# Design review: a nanobody against a CmcI family methyltransferase

The starting design is a nanobody that sits across a largely hydrophobic helix and neighbouring loops of a CmcI family methyltransferase from Pseudomonadota. All structures here are computed, and the binding outcomes drawn from them are predictions rather than measurements.

Target sequence: KPDLIIETGIAHGGSVIMNASLLALLDYCDAQSEGGLLDPSKPKRRVVAVDIDIRSHNRDAIVAHPLAGRIQMIQGSSIDPEVVKQVKTA

Starting nanobody: EVQLVESGGGLVQAGGSLRLSCAASGFISSMPIETWYRQAPGKEREWVAAILSGILTKYADSVKGRFTISRDNSKNTVYLQMNSLKPEDTAVYYCNVFQFLPGNRAGNYWGQGTQVTVSS

A model of the two together, with the target as the first chain:
Amino acid sequence: KPDLIIETGIAHGGSVIMNASLLALLDYCDAQSEGGLLDPSKPKRRVVAVDIDIRSHNRDAIVAHPLAGRIQMIQGSSIDPEVVKQVKTA
Amino acid sequence: EVQLVESGGGLVQAGGSLRLSCAASGFISSMPIETWYRQAPGKEREWVAAILSGILTKYADSVKGRFTISRDNSKNTVYLQMNSLKPEDTAVYYCNVFQFLPGNRAGNYWGQGTQVTVSS
Repeated sequence: KPDLIIETGIAHGGSVIMNASLLALLDYCDAQSEGGLLDPSKPKRRVVAVDIDIRSHNRDAIVAHPLAGRIQMIQGSSIDPEVVKQVKTA
Repeated sequence: EVQLVESGGGLVQAGGSLRLSCAASGFISSMPIETWYRQAPGKEREWVAAILSGILTKYADSVKGRFTISRDNSKNTVYLQMNSLKPEDTAVYYCNVFQFLPGNRAGNYWGQGTQVTVSS
């Protein structure tokens, strides 16, 4: 089970939200197996999404989503060394 | 706030079937985690089945192949179809909804439970 999903392309955020939901379910199951409850402020599994062009309305929609805390958006080319550095440190 | 009401419990002979319902009132997001738990007398509450967003399901090993969790979005209701019931399935069954809320918060709601008794 992955702790991190890296995506290229955000568009309307459908894939990013779906992957964040699956990771949230995995975190929920882990917390329950440990006798606890998932803490939404401390996500263990996250999505990092890289997109060369993140439109402001799509960014705003993702930031407002209840799962936003497990999604990191990086604007830039996936072959740009600075973007690669940001992904590696995510 | 969200309120959950379970129904559909009762007395049934081993090998029989029951369908439990959990009707929710109040706001449920498009991505809830909805779970059935059960607790037999003198035992700890145990996880039975979960459904995420009405689509992704997961079951405890003890009920796989016999129980099916599902959701009717139009009625805001979660179901647990229980087939091939065994005396060890006897318990109070509880419905739980967990949902993410904006601002890194969560709602976690429980019903009052419905008794299932399976006679041999």

Numbering runs sequentially along each chain, with no antibody scheme applied.

Along the target helix, binder I33 in CDR1 rests against L25 and Y28. From CDR2, L52 meets target S21 and L25, L56 meets L22, and K58 meets C29. Binder Y37, in the framework, hydrogen-bonds to target Q32, and N96, in CDR3, to Y28.

CDR3 also covers the target loops. Its F98 lies against target Y28, L37 and L38, and its F100 among A24, L38, P40 and L67. Nearby, binder N104, A106 and N108 touch target S41, P40 and L37 respectively, while M31 in CDR1 reaches H65. This design is the first baseline, and each mutant is built on and compared with the baseline then in place.

## L52I+N104Y

With L52I+N104Y, predicted affinity worsens sharply. In the baseline, binder L52 lies against target S21 and L25, and N104 against S41, but the mutant has no reliable placement. Branching nearer the backbone at 52 or a bulky ring at 104 could spoil the fit, and the two cannot be separated.

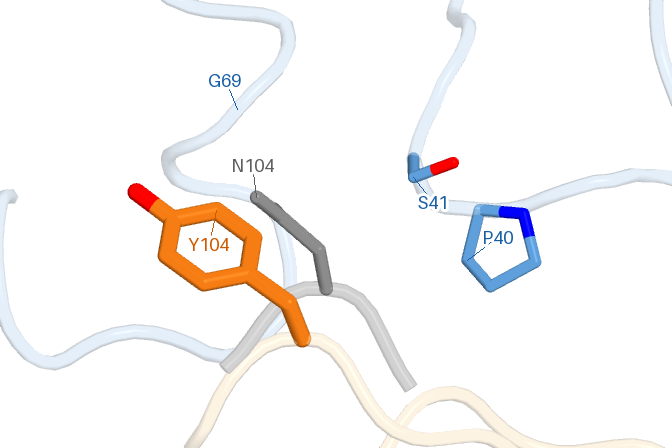
N104Y is overlaid on the baseline pose near target P40, S41 and G69, with the old side chain gray, the new one orange and target residues blue. The close-ups each come from a single predicted structure, whose polar contacts are dashed; a bond that most other predictions lack is treated as absent in the text.

## F100V

With F100V, affinity will probably fall steeply. The binder's phenylalanine spans target A24, L38, P40 and L67, and with valine the model finds no convincing complex. Valine is likely too short to bridge this hydrophobic hollow.

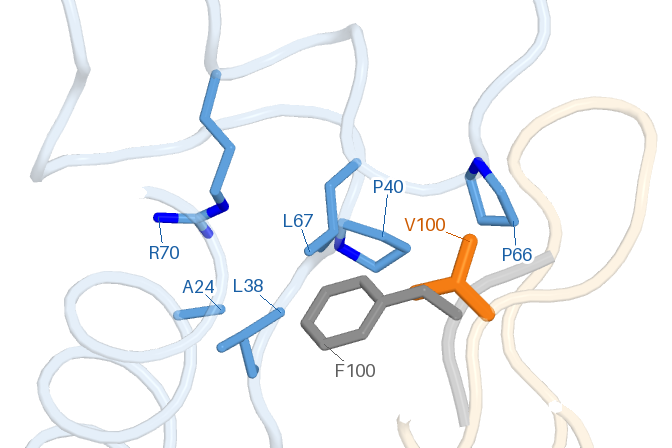
F100V is overlaid on the baseline pose among target A24, L38, P40 and L67.

## I33L

The sequence containing I33L is predicted to bind far more loosely. Binder I33 fits against target L25 and Y28, whereas leucine leaves the docking uncertain. The two are equal in size and similarly hydrophobic, so isoleucine's beta-branched shape appears to matter.

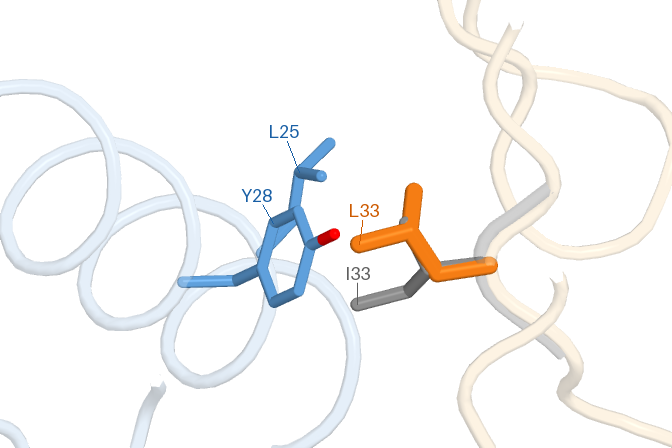
I33L is laid onto the baseline pose beside target L25 and Y28.

## F100I

In brief, the prediction for F100I is much worse. No dependable arrangement replaces the ring's contacts with target A24, L38, P40 and L67. Isoleucine is larger than valine, yet it probably still lacks the reach and flat face of phenylalanine.

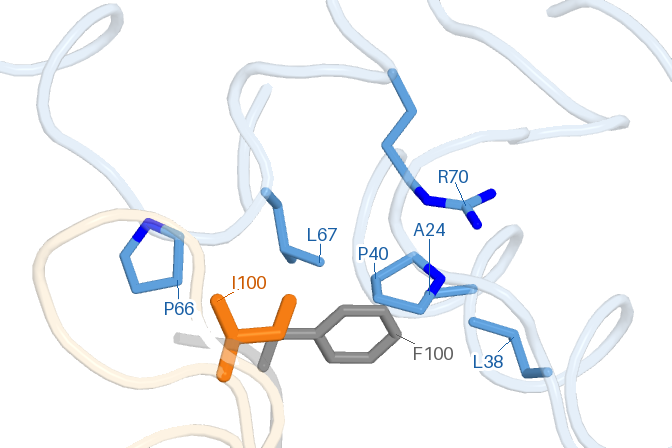
F100I is superimposed on the baseline pose near target A24, L38, P40 and L67.

## L56G+F98I

Once L56G+F98I is introduced, the nanobody is expected to bind much more loosely. Binder L56 covers target L22, and F98 covers Y28, L37 and L38, while the mutant's position is unresolved. Both substitutions remove nonpolar surface, and glycine adds flexibility, so either could be responsible.

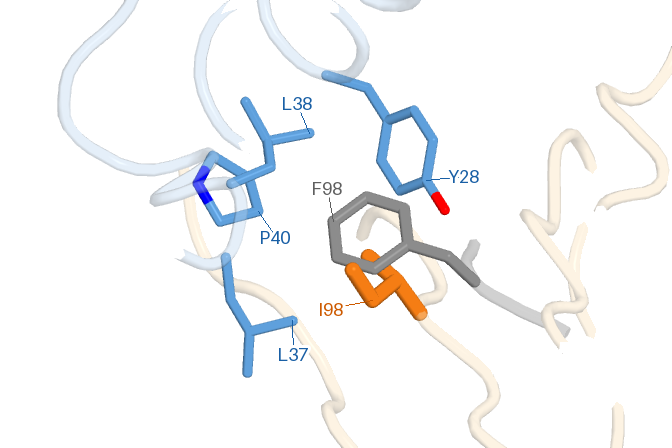
F98I is shown with target Y28, L37, L38 and P40.

## N96P

Engineered into the baseline, N96P greatly loosens predicted binding. Binder N96 hydrogen-bonds to target Y28, and the proline mutant cannot be placed with confidence. Proline's side chain cannot make that bond, and its ring may also distort the backbone at the base of CDR3.

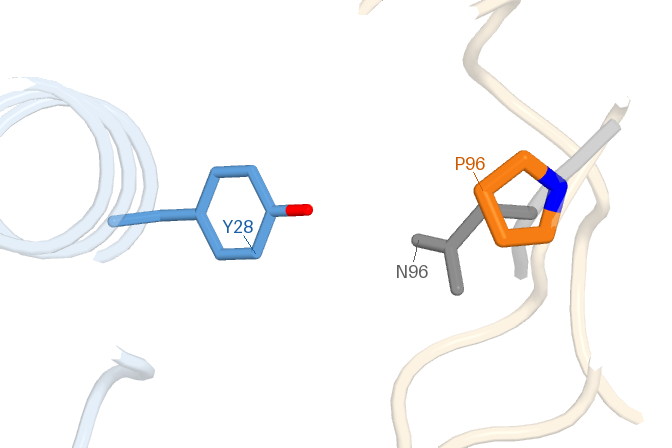
N96P is overlaid on the baseline pose beside target Y28.

## L101I

For L101I, computed affinity worsens. Binder L101 only grazes target P66, yet isoleucine leaves the complex poorly defined. So light a contact does not explain the loss, though an effect on CDR3 shape is possible.

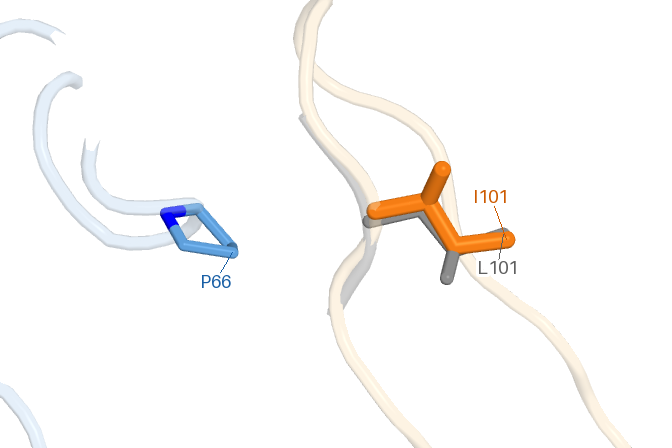
L101I is shown beside target P66.

## L52A+F100L

Given L52A+F100L, affinity is expected to drop a long way. Binder L52 meets target S21 and L25, and F100 occupies the hollow, but the mutant yields no trustworthy contacts. Alanine shortens one hydrophobic side chain and leucine replaces the other's aromatic ring. Either or both may account for the loss.

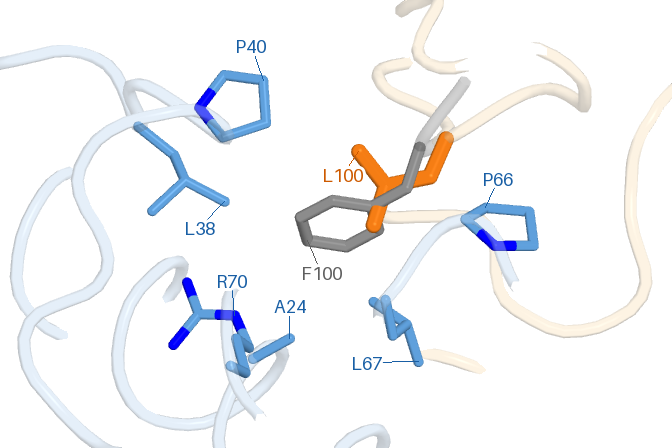
F100L is shown among target A24, L38, P40 and L67.

## E34N

The sequence containing E34N binds more tightly in the model and becomes the baseline. Neither residue at binder position 34 keeps a steady contact with the target, but neighbouring T35 gains a hydrogen bond to target Y28. The benefit seems indirect: replacing the charged side chain may let this stretch settle against the helix.

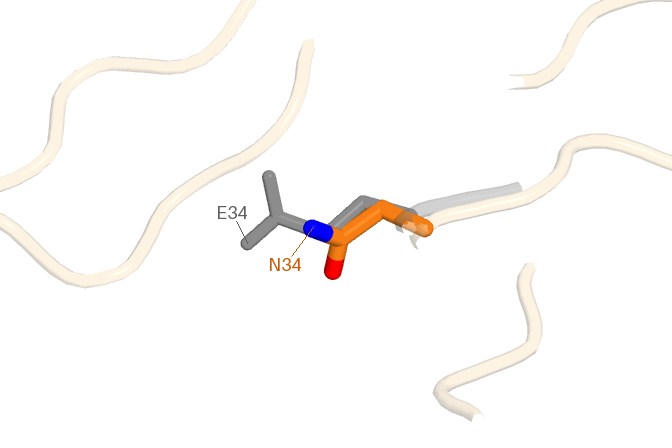
E34N is shown with no target residue near enough to draw.

## Q99E+L101F

In a word, the prediction for Q99E+L101F is better, and both join E34N in the baseline. Binder position 99 has no lasting target contact before or after. L101 has none in the E34N design either, whereas F101 brushes target P66. Binder P102 also gains contact with P66, and N104 with P40. This suggests a better seated CDR3, though neither substitution can take the credit alone.

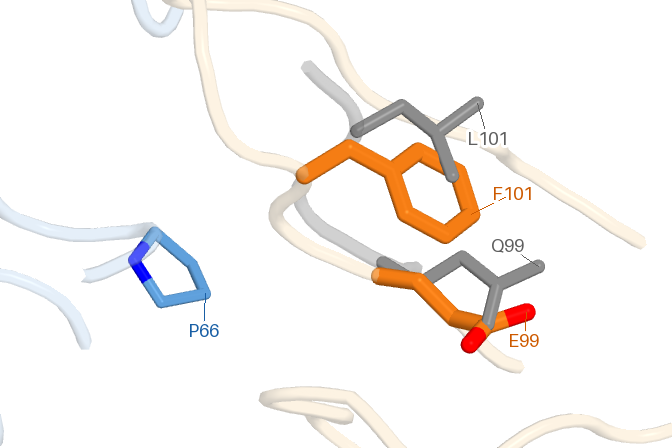
Q99E and L101F are shown with target P66.

## I33L+K58R

Once it carries I33L+K58R, the nanobody is predicted to bind far more loosely. Binder I33 lies on target L25 and Y28, and K58 now runs along L25, L26 and C29, while the mutant has no dependable pose. I33L alone is damaging in the starting design and may suffice here, leaving arginine's effect unknown.

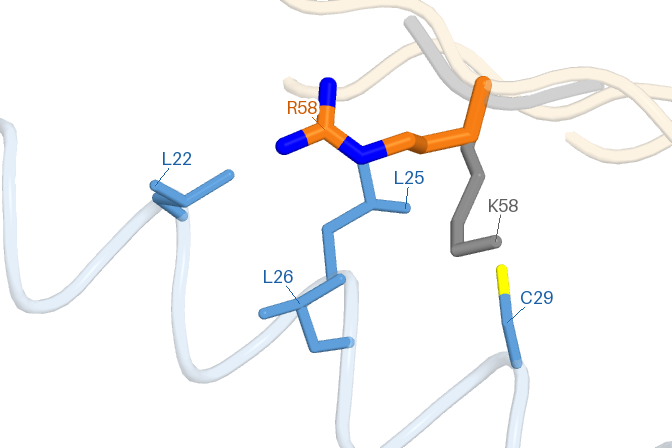
K58R is laid onto the baseline pose near target L22, L25, L26 and C29.

## I33M+F98Y

Built into the baseline, I33M+F98Y severely weakens modelled binding. Binder I33 and F98 both touch target Y28, and with both replaced the docking becomes uncertain. Methionine gives up beta branching, as leucine does, while tyrosine brings a hydroxyl to a site lined by target L37 and L38. Either could be the cause.

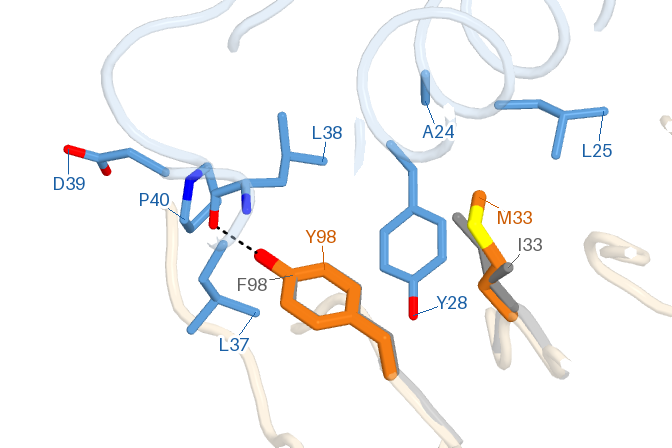
I33M and F98Y are shown with target residues including L25, Y28, L37 and L38.

## F101N

With F101N, predicted affinity worsens greatly. Binder F101 only skims target P66, but the asparagine mutant cannot be reliably positioned. Direct contact again explains little. Together with L101I, this suggests that both shape and hydrophobicity at 101 influence how the loop sits.

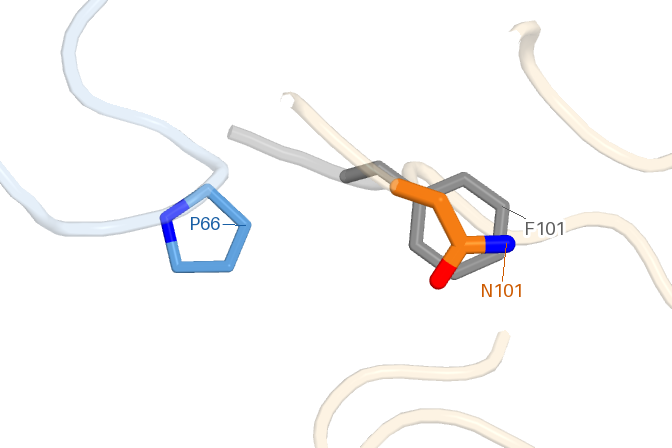
F101N is overlaid on the baseline pose beside target P66.

## F100Y

With F100Y, affinity is expected to decrease. Tyrosine keeps the contacts with target A24, L38, P40 and L67 and adds P66, while binder K58 comes near the similarly charged target K1. The contacts do not clearly explain the loss. The ring seems to preserve the pose, but its hydroxyl may be costly to bury in a nonpolar hollow.

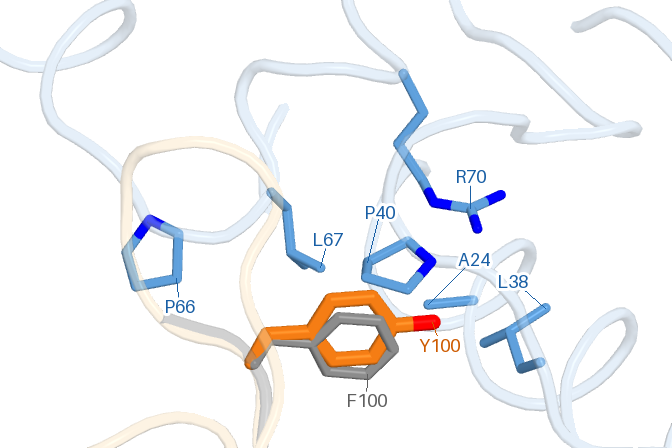
F100Y is shown among target A24, L38, P40, P66 and L67.

## M31V

The sequence containing M31V is predicted to bind more tightly, and the substitution joins the baseline. Binder M31 by now touches target H65, P66 and L67, and valine keeps P66 and L67 while giving up H65. A compact, less flexible side chain may fit this nonpolar patch with less loss of freedom on binding.

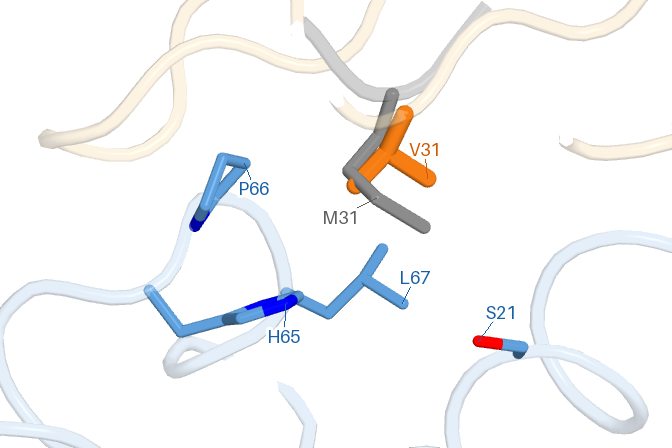
M31V is shown with target S21, H65, P66 and L67.

## N104G+N108D

Summed up briefly, the prediction for N104G+N108D is far worse. Binder N104 touches target P40 and S41, and N108 touches L37, whereas the mutant forms no well-defined complex. Glycine removes a contacting side chain and aspartate puts a charge beside a leucine, so both are plausible causes.

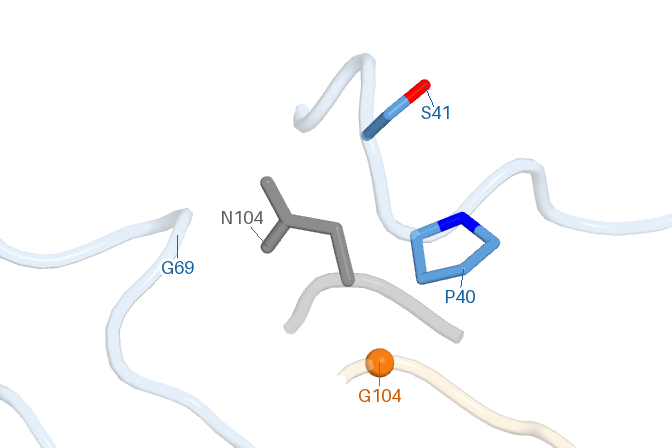
N104G is superimposed on the baseline pose near target P40, S41 and G69.

## K58F

Once K58F is introduced, the nanobody binds much more loosely in the model. Binder K58 stretches along target L25, L26 and C29, close to the positive charge of K1. Phenylalanine removes that charge pairing but reaches only L25. Binder T35 also loses contact with target Y28, N104 loses P40, and W47 loses its hydrogen bond to S33. The rigid ring probably shifts the binder where lysine's slender chain lies comfortably along the helix.

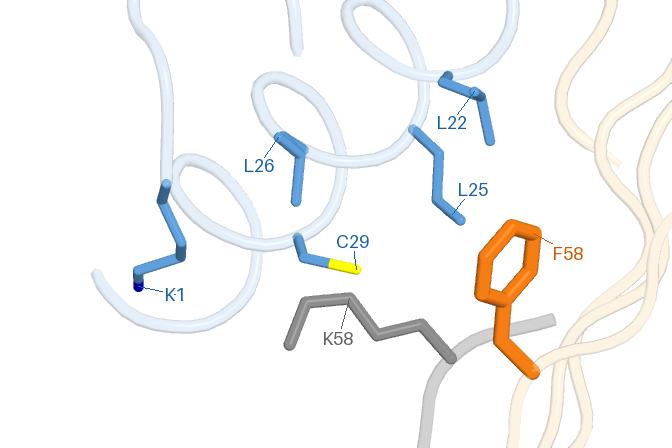
K58F is shown with target K1, L22, L25, L26 and C29.

## T35F+F101L

Engineered into the baseline, T35F+F101L greatly loosens predicted binding. Binder T35 sits against target Y28 and F101 lightly meets P66, while the mutant's placement is uncertain. A large ring at 35 may crowd Y28, and restoring leucine at 101 may undo an earlier gain. Their shares are unknown.

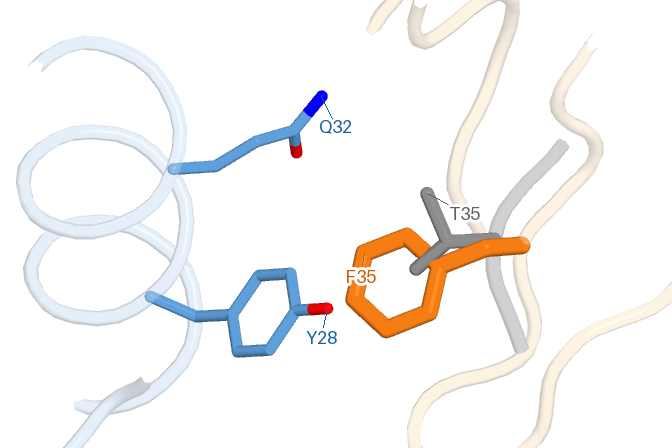
T35F is shown beside target Y28 and Q32.

## The final design: M31V+E34N+Q99E+L101F

The best design carries M31V+E34N+Q99E+L101F. It is predicted to bind far better than the start, and its interface is modelled with confidence.

Final nanobody: EVQLVESGGGLVQAGGSLRLSCAASGFISSVPINTWYRQAPGKEREWVAAILSGILTKYADSVKGRFTISRDNSKNTVYLQMNSLKPEDTAVYYCNVFEFFPGNRAGNYWGQGTQVTVSS

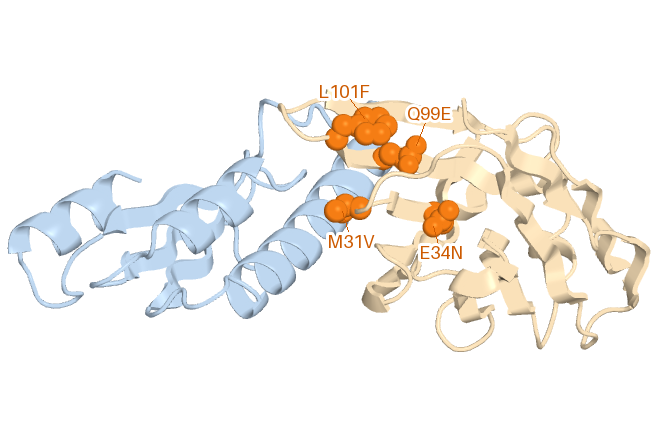
The whole final complex shows the target in pale blue and the binder in pale orange, with side chains that differ from the start as orange spheres.

## What this target wants from a binder

The predictions favor closely shaped hydrophobic side chains over the target helix and adjacent loops. The clearest preferences are binder F100, in the hollow formed by target A24, L38, P40, P66 and L67, and I33, against L25 and Y28. Binder L52, L56 and F98 extend this surface, although they are only tested in paired substitutions.

Around target Y28, Q32 and S33, the favored design uses hydrogen bonds from binder N96, Y37 and W47, with a small T35 alongside. Lysine is preferred to phenylalanine at 58 despite the nearby target K1, and compact V31 suits target P66 and L67. Positions with little direct contact matter too, as the predictions favor N34 and the pairing of E99 with F101.

They disfavor smaller aliphatic residues or tyrosine at 100, leucine at 33, proline at 96, and isoleucine or asparagine at 101. On the weaker evidence of paired substitutions, they also discourage bulk at 35 and replacing N104 or N108. The predicted gains all come with the central hydrophobic contacts left intact and the residues around them adjusted.